Engineer: The target is a DJ-1/PfpI domain-containing protein from Eurotiales: MKKKHPKLIRFGIPLFEYQALDVIGPLDVIAGTSIALLKQYDALGAIPKGLSEHGLELEFYHISEVANKTVPKNLELENLDVVATTTTAECPQIDYLLLGGPMPGFKLSEEMNAFIRDRVAKNEIKTIFTTCTGASVLAQTGLLDGKRATVNNGMIEMARQMYPAVNWVDKSEKVNWVIDGSIWTANGACTGMDMFAHWLIQQCGEKLAKFQFEALGYHPRGADGKLLDL

The starting minibinder is: MTRAEALRDMRRFFQFSVRRMAMKAQRLSGGKLTYEQGLEKTRDALRSAVENPAGDASPAEVEMFRHMLPVAKKMLAKYRATGFDNID

This is the structural model for those sequences.
């Protein structure tokens, strides 16, 4: 019987002063589906037989500007220092981008902006995810121009003034994230986790995704805010 | 969403932003600043951003700071009068 090769899932996470839950929440939703981890559990008899066959080959790259490679970024709400694992110059091939949400007034560096735009222009990036105010960061690159997107409700008014070329979706449409082609935008941290749960089911199927969610004590919601029936 | 609803959401969001800026000022001072002094520094930083904008600041960015400045002013005044900074 032929085994399928595991899906290779390579995330690039530009490191800046984002809210920790905007990034760590979504990453932890998917991290337990690592095929390497699941194979170790299978060898110990700790998971149902056959579950590890659905596992993903996960890679996570936290990316800084070159000059900041060893400089901690303090995530202020949590007083948590994060150090990048790579730089814009050294970052391996990635399939996905995740942008967390910073405080108002954050400006994406020209180096990081160029990195994001270059990797998208090379057709490297399958999907860009944003959470909370992260859509305002992506908007700075111009990649949201003409797209439907959402952002934290408190920033909708300013986003419309600052980025009028984006078709901003507000809370009156009663959706917590918006998908427009390869760009997925969630309006918050927890809705960002729900968006990732939706995406994860597509990647590894319901059986493994449900196992992962149960291991977290997590009951994901759909874009409409209703609990998923899993 | 009505413009009034959007402005109300924005002002609530900016209150949290102002609090976080004031607490950051306290933290960067090594705890030497009071919260009131943190609010004062935040108001002053916002005033400077409006009156002497950075060379690369867009008009929309300056307008954002122009919305934040009265929020910071009201929070400081309320805090001085009552010890509470909520202006809703």
């Amino acid at each position: 019987m032929k085994k399928k090769h595991p899906k290779l899932i390579r995330f690039g996470i530009p490191l800046f002063e984002y809210q920790a839950l905007d990034v760590i929440g979504p990453l932890d939703v998917i991290a337990g589906t690592s095929i390497a981890l699941l194979k170790q559990y299978d060898a110990l008899g700790a998971i149902p037989k056959g579950l590890s066959e659905h596992g993903l080959e996960l890679e996570f790259y936290h990316i800084s500007e070159v000059a900041n490679k060893t400089v901690p970024k303090n995530l202020e709400l949590e007083n948590l220092d994060v150090v990048a694992t790579t730089t814009t110059a050294e970052c391996p091939q990635i399939d996905y981008l995740l942008l967390g949400g910073p405080m108002p007034g954050f400006k994406l560096s020209e180096e990081m902006n160029a990195f994001i735009r270059d990797r998208v222009a090379k057709n490297e990036i399958k999907t860009i995810f944003t959470t909370c105010t992260g859509a305002s960061v992506l908007a700075q690159t111009g990649l949201l121009d003409g797209k439907r997107a959402t952002v934290n409700n408190g920033m909708i008014e300013m986003a419309r003034q600052m980025y009028p070329a984006v078709n901003w979706v507000d809370k009156s449409e009663k959706v917590n994230w918006v998908i427009d082609g390869s760009i997925w935008t969630a309006n918050g941290a927890c809705t960002g986790m729900d968006m990732f749960a939706h995406w994860l089911i597509q990647q590894c199927g319901e059986k493994l995704a449900k196992f992962q969610f149960e291991a977290l004590g997590y009951h994901p919601r759909g874009a409409d805010g209703k609990l998923l029936d899993l | 969403m009505t413009r009034a609803e959007a402005l109300r959401d924005m002002r609530r969001f900016f209150q949290f932003s102002v609090r976080r800026m004031a607490m950051k000022a306290q933290r960067l001072s090594g705890g030497k600043l009071t919260y009131e002094q943190g609010l004062e520094k935040t108001r002053d930083a916002l005033r400077s951003a409006v009156e002497n904008p950075a060379g690369d600041a867009s008009p929309a960015e300056v307008e954002m700071f122009r919305h934040m400045l009265p929020v910071a002013k009201k929070m400081l005044a309320k805090y001085r009068a009552t010890g509470f900074d909520n202006i809703d």

Analyst: Every structure and effect discussed here is a computed prediction, with no binding measurements behind it.

Engineer: The first step is F13N with M64Y. In helix 1, binder F13 rests against target P104, T133, N152, G154 and M155; in helix 3, binder M64 touches target P104 and M158. In which direction does the pair push binding?

Analyst: Sharply downward, by prediction, so the starting design remains the current lead. The variant cannot be placed reliably on the target. Asparagine probably fills the phenylalanine's largely nonpolar site poorly, and tyrosine may not fit where flexible methionine does, but their effects cannot be separated.

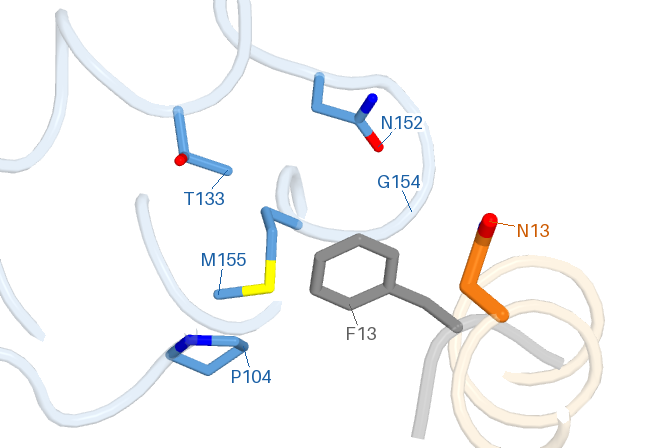
Binder substitution F13N, with the old side chain gray, the new one orange, and target P104, T133, N152, G154 and M155 blue. Throughout, dashed lines are the polar contacts of just the one model drawn; a bond that most other predictions lack is treated as absent in the text.

Engineer: Binder R20, in helix 1, lies against target L77 and M103, while binder E63, in helix 3, grazes target M158 and Q161. So if I introduce R20H and E63K, does binding go down?

Analyst: No, predicted binding holds steady, and neither is kept. H20 retains both contacts and hydrogen-bonds to target E76, while K63 hydrogen-bonds to target Q161. Binder R27 leaves target E76, so gains and losses may cancel.

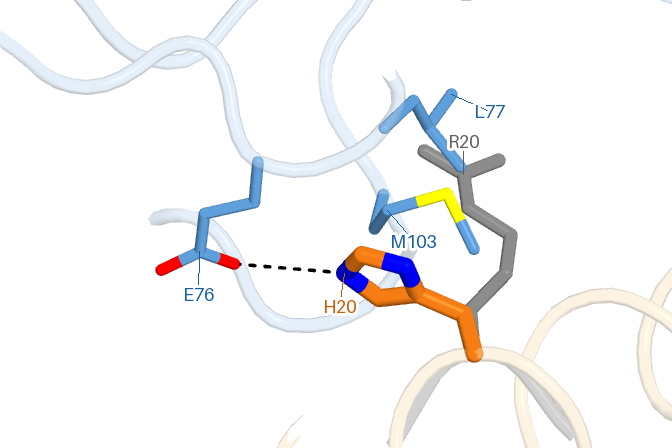
Binder substitution R20H beside target E76, L77 and M103.

Engineer: Binder E61, in helix 3, forms a salt bridge with target K107. Evaluate E61Q against the current lead.

Analyst: It is predicted to outperform it and becomes the current lead. Glutamine gives up the salt bridge but still touches target K107 and hydrogen-bonds to the backbone of target G105. Its amide can donate a hydrogen bond, as charged glutamate cannot, which may help in this pose. Binder F14, S58 and M64 also gain contacts, while R27 and A60 lose some.

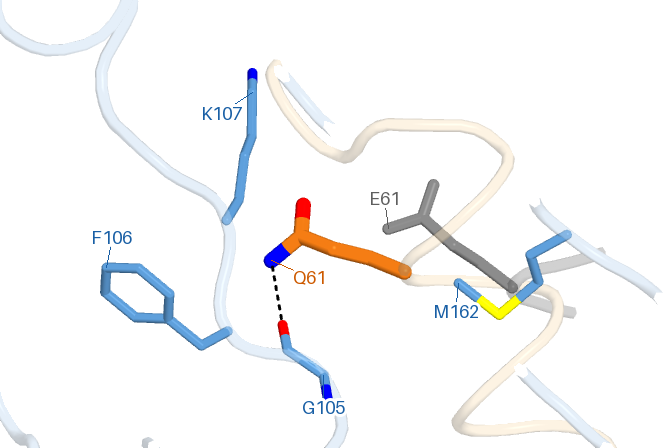
Binder substitution E61Q with target G105, F106, K107 and M162.

Engineer: In helix 1, binder R3 pairs with target E157, and binder F13 occupies the site around target P104 and M155. How does R3N with F13W fare?

Analyst: It fares worse in the prediction and is dropped. N3 loses the salt bridge, W13 stays in the site but misses target N152, and binder F14 comes off target P104. The larger ring may shift the helix, though this step cannot distinguish that from the lost charge.

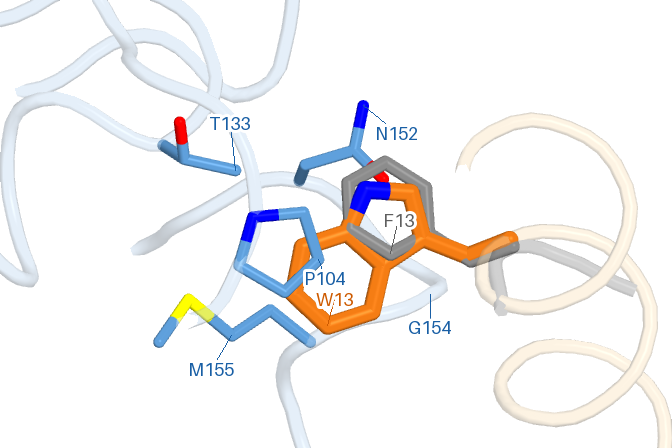
Binder substitution F13W among target P104, T133, N152, G154 and M155.

Engineer: Binder M1, in the opening loop, touches target D170 and K171, with backbone hydrogen bonds to D170 and S172. Binder M10, in helix 1, meets target E157 and M158. Which way do M1S and M10Q push binding?

Analyst: Nowhere; predicted binding stays put, as does the current lead. S1 makes no lasting contact, while Q10 still touches target M158 and hydrogen-bonds to its backbone. Binder D9 reaches target N153 and binder M68 reaches target P104, perhaps compensating.

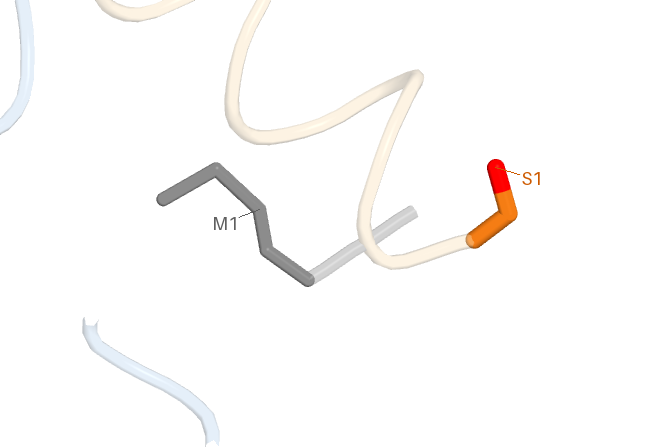
Binder substitution M1S, with the old binder overlaid on the new pose and no target residue near enough to draw.

Engineer: Binder R27, in helix 1, skims target E76, and binder loop residue D56 has a backbone hydrogen bond to target K107. If I introduce R27H and D56E, does binding go down?

Analyst: Yes, predicted binding drops steeply, and both are discarded. H27 only brushes target N79, and E56 keeps the backbone bond. Binder S58, M64 and H67 lose contacts with target K107, G105 and Q161, respectively. These modest changes do not readily explain so large a fall.

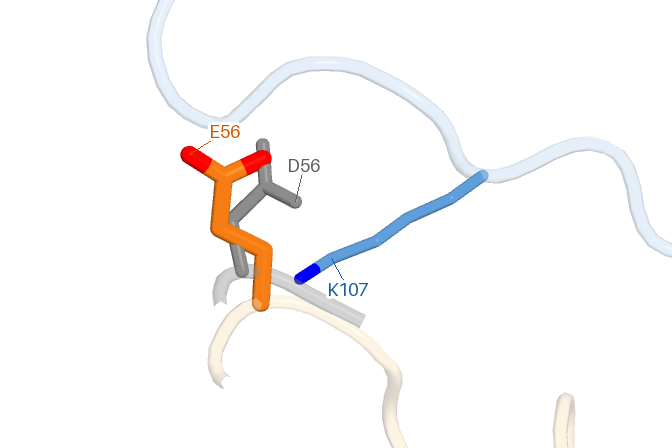
Binder substitution D56E next to target K107.

Engineer: Evaluate M10Q with N86Q. Binder M10 lies against target E157 and M158, and binder loop residue N86 has no stable target contact.

Analyst: The variant is expected to match the current lead and is not adopted. Q10 again touches target M158 and bonds to its backbone, while Q86 stays unengaged. Glutamine is about as long as methionine, which may let it stand in here.

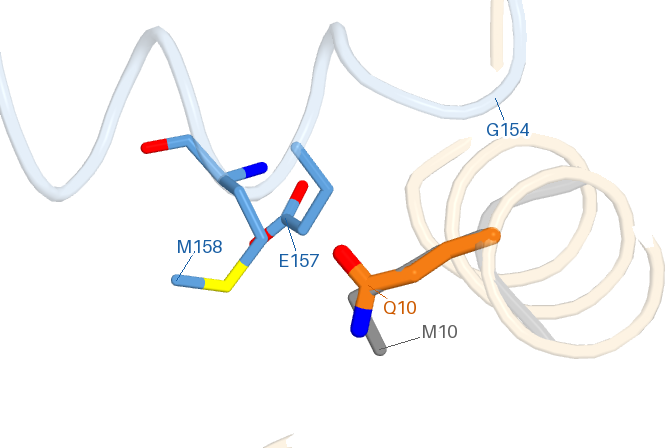
Binder substitution M10Q with target G154, E157 and M158.

Engineer: Binder S17, in helix 1, sits against target P104, and binder Q61 engages target G105 and K107. Briefly, how does S17I with Q61L fare?

Analyst: Worse, as modelled, so neither stays. I17 adds contact with target M103, but L61 loses the hydrogen bond and only grazes target G105 and M162. Binder F13 loses target T133, and binder F14 loses target P104. Branched isoleucine may crowd its neighbours, position 61 may need a polar group, or both.

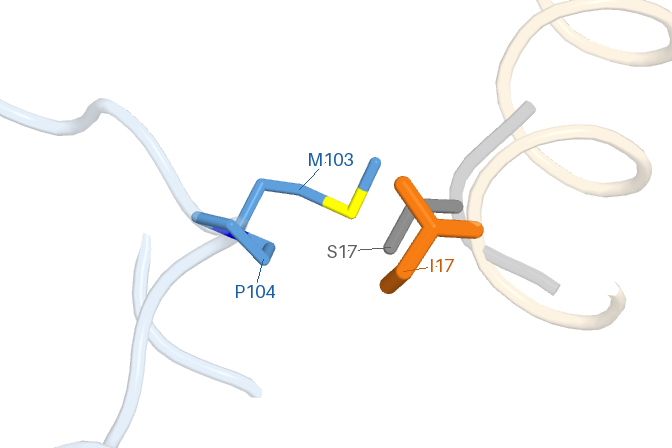
Binder substitution S17I beside target M103 and P104.

Engineer: Neither binder M23, in helix 1, nor A81, in helix 3, touches the target consistently. In which direction do M23K and A81E push binding?

Analyst: Upward, by prediction, and both join E61Q in the current lead. K23 forms a salt bridge with target E78, while E81 stays off the interface. Salt bridges also appear from binder K24 to target E17 and from binder D56 to target K107, though binder L7, M10 and F14 lose some packing. Better charge matching is plausible, but neither substitution is tested alone.

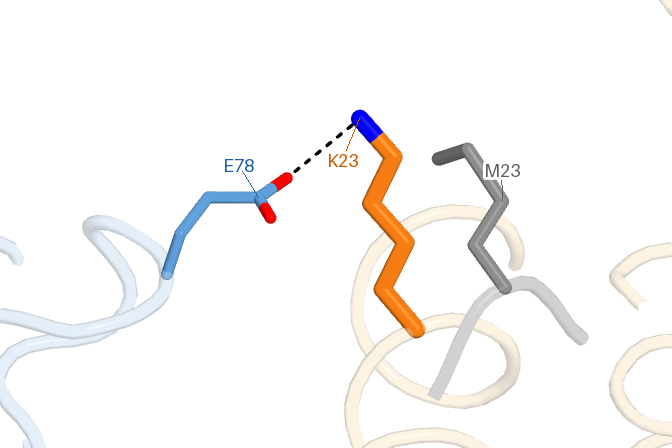
Binder substitution M23K with target E78.

Engineer: Binder L28, in helix 1, has no lasting target contact. If I introduce L28E, does binding go down?

Analyst: No, it is predicted to hold steady, and the current lead stands. E28 finds no partner on the target either, which probably explains why the charge is tolerated.

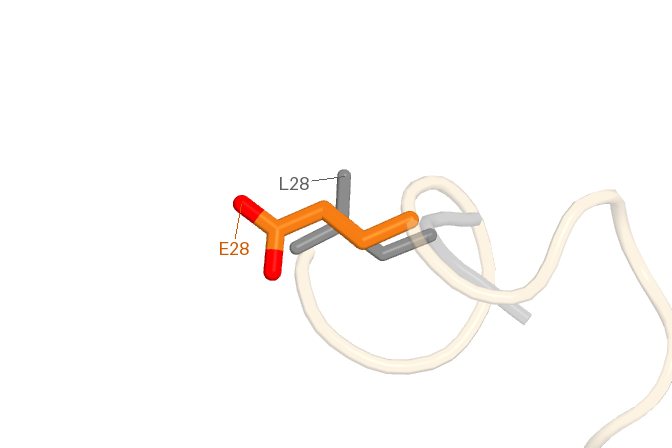
Binder substitution L28E, with no target residue near enough to draw.

Engineer: Evaluate R3N alone, given binder R3's salt bridge with target E157.

Analyst: It is predicted to match the current lead and is not kept. N3 loses the bridge, while binder E5 forms one with target K171, possibly offsetting it. This points toward F13W as the cause of the earlier paired loss, although the lead has since changed.

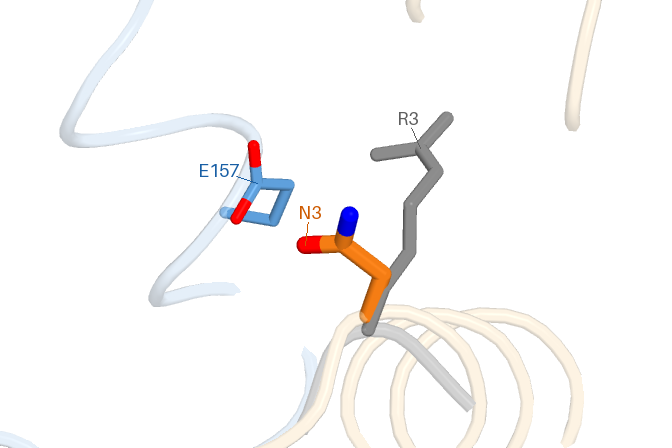
Binder substitution R3N with target E157.

Engineer: Binder M1 now touches target I156, D170 and K171, and binder loop residue I87 has no persistent contact. How does M1S with I87G fare?

Analyst: About equally in the prediction, so the current lead is unchanged. S1 just brushes target S172, and G87 remains unengaged. With a second neutral result involving M1S, the methionine's contacts look dispensable.

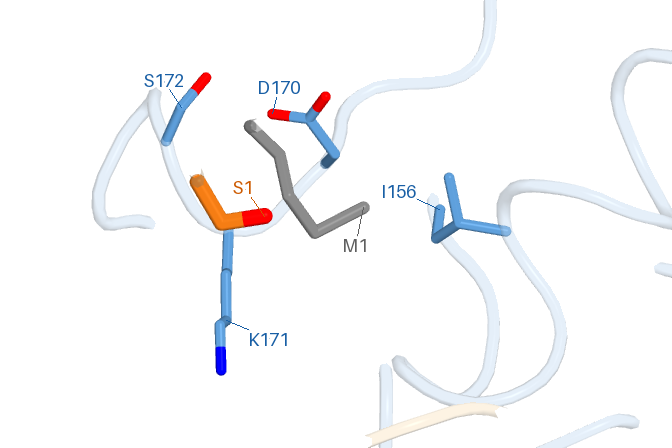
Binder substitution M1S with target I156, D170, K171 and S172.

Engineer: Binder M21, in helix 1, touches target M103, and binder Q61 now rests against target M162. Which way do M21F and Q61E push binding?

Analyst: Predicted binding rises, and this becomes the current lead. F21 keeps the contact with target M103, and E61 regains its salt bridge with target K107 as binder D56 loses its own. An aromatic ring may suit the methionine surface. Q61 had already lost its bond to target G105, so its earlier advantage may have lapsed. Neither substitution can be credited alone.

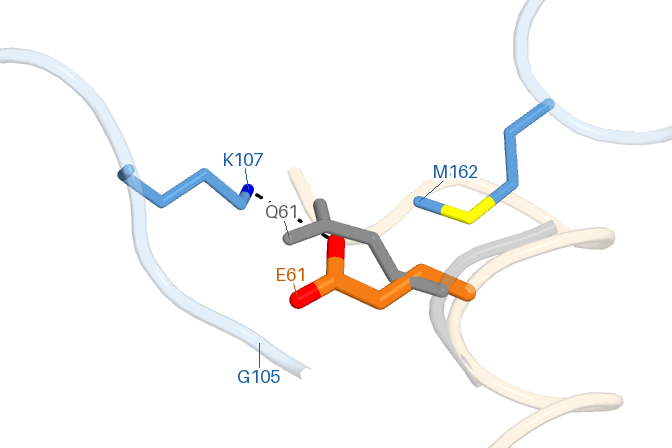
Binder substitution Q61E with target G105, K107 and M162.

Engineer: In helix 1, binder F14 lies against target P104, while binder R20 hydrogen-bonds to target Q19 and touches target M103. If I introduce F14Y and R20L, does binding go down?

Analyst: Yes, the predicted drop is large, and neither is retained. Y14 leaves target P104 and only skims M158. L20 touches target L77 and M103 but cannot make the bond to Q19. Burying tyrosine's hydroxyl may be costly, and losing the polar group at position 20 may contribute.

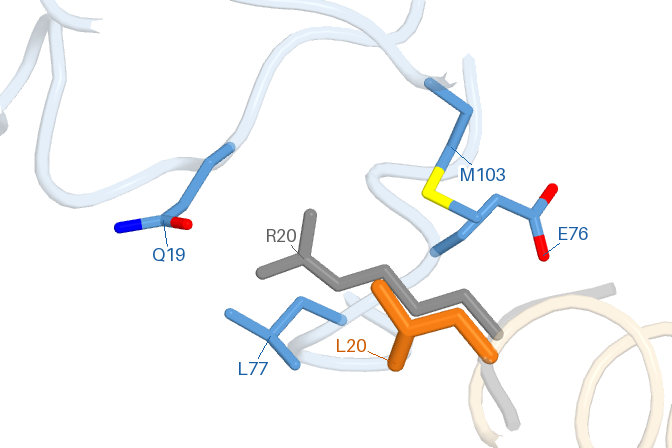
Binder substitution R20L with target Q19, E76, L77 and M103.

Engineer: Evaluate M1D with F14K. Binder M1 contacts target I156, D170 and K171, and binder F14 contacts target P104.

Analyst: The variant is expected to underperform the current lead and is set aside. Neither new residue holds a target contact, and binder M10 and M64 lose target M158 and M155, respectively. Lysine probably replaces a ring against proline poorly, though aspartate could also be repelled by target D170.

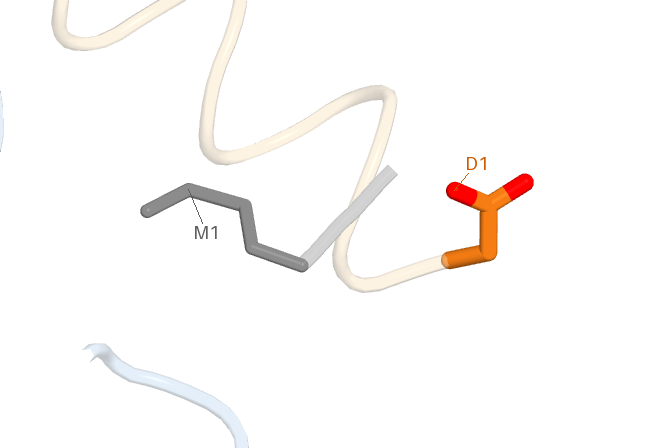
Binder substitution M1D, with the old binder overlaid on the new pose and no target residue near enough to draw.

Engineer: Which design comes out best overall?

Analyst: The one carrying M21F, M23K and A81E, with position 61 back to glutamate. It is predicted to be far better than the start, with a confidently modelled interface: MTRAEALRDMRRFFQFSVRRFAKKAQRLSGGKLTYEQGLEKTRDALRSAVENPAGDASPAEVEMFRHMLPVAKKMLAKYRETGFDNID

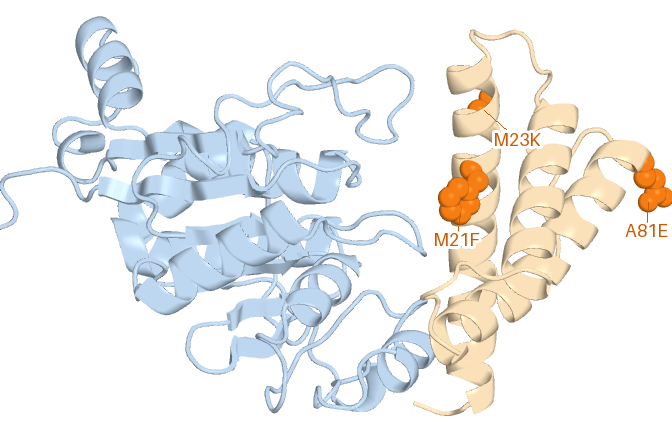
The whole final complex, with the target pale blue, the binder pale orange, and side chains that differ from the start as orange spheres.

Engineer: What does this target want from a binder?

Analyst: The predictions favor nonpolar cover from helices 1 and 3 over target M103, P104, M155 and M158. The binder supplies phenylalanines at 13, 14 and 21, methionines at 10, 64 and 68, and a small serine at 17. Glutamine also appears acceptable at 10.

Around that patch, they favor polar partners: binder R20 for target Q19, binder K24 for target E17, binder D9 for target K171, and binder E61 for target K107, although glutamine is preferred at 61 in the starting background. Binder K23 arrives with an improvement, but its bridge to target E78 is not among the final contacts. Binder positions 1, 3, 28, 86 and 87 tolerate some change.

The predictions argue against replacing binder F13 or F14, or putting leucine at 20 or 61. Variants with S17I, M64Y, or R27H and D56E also lose ground. All those losses come from paired substitutions, so each individual warning is an inference.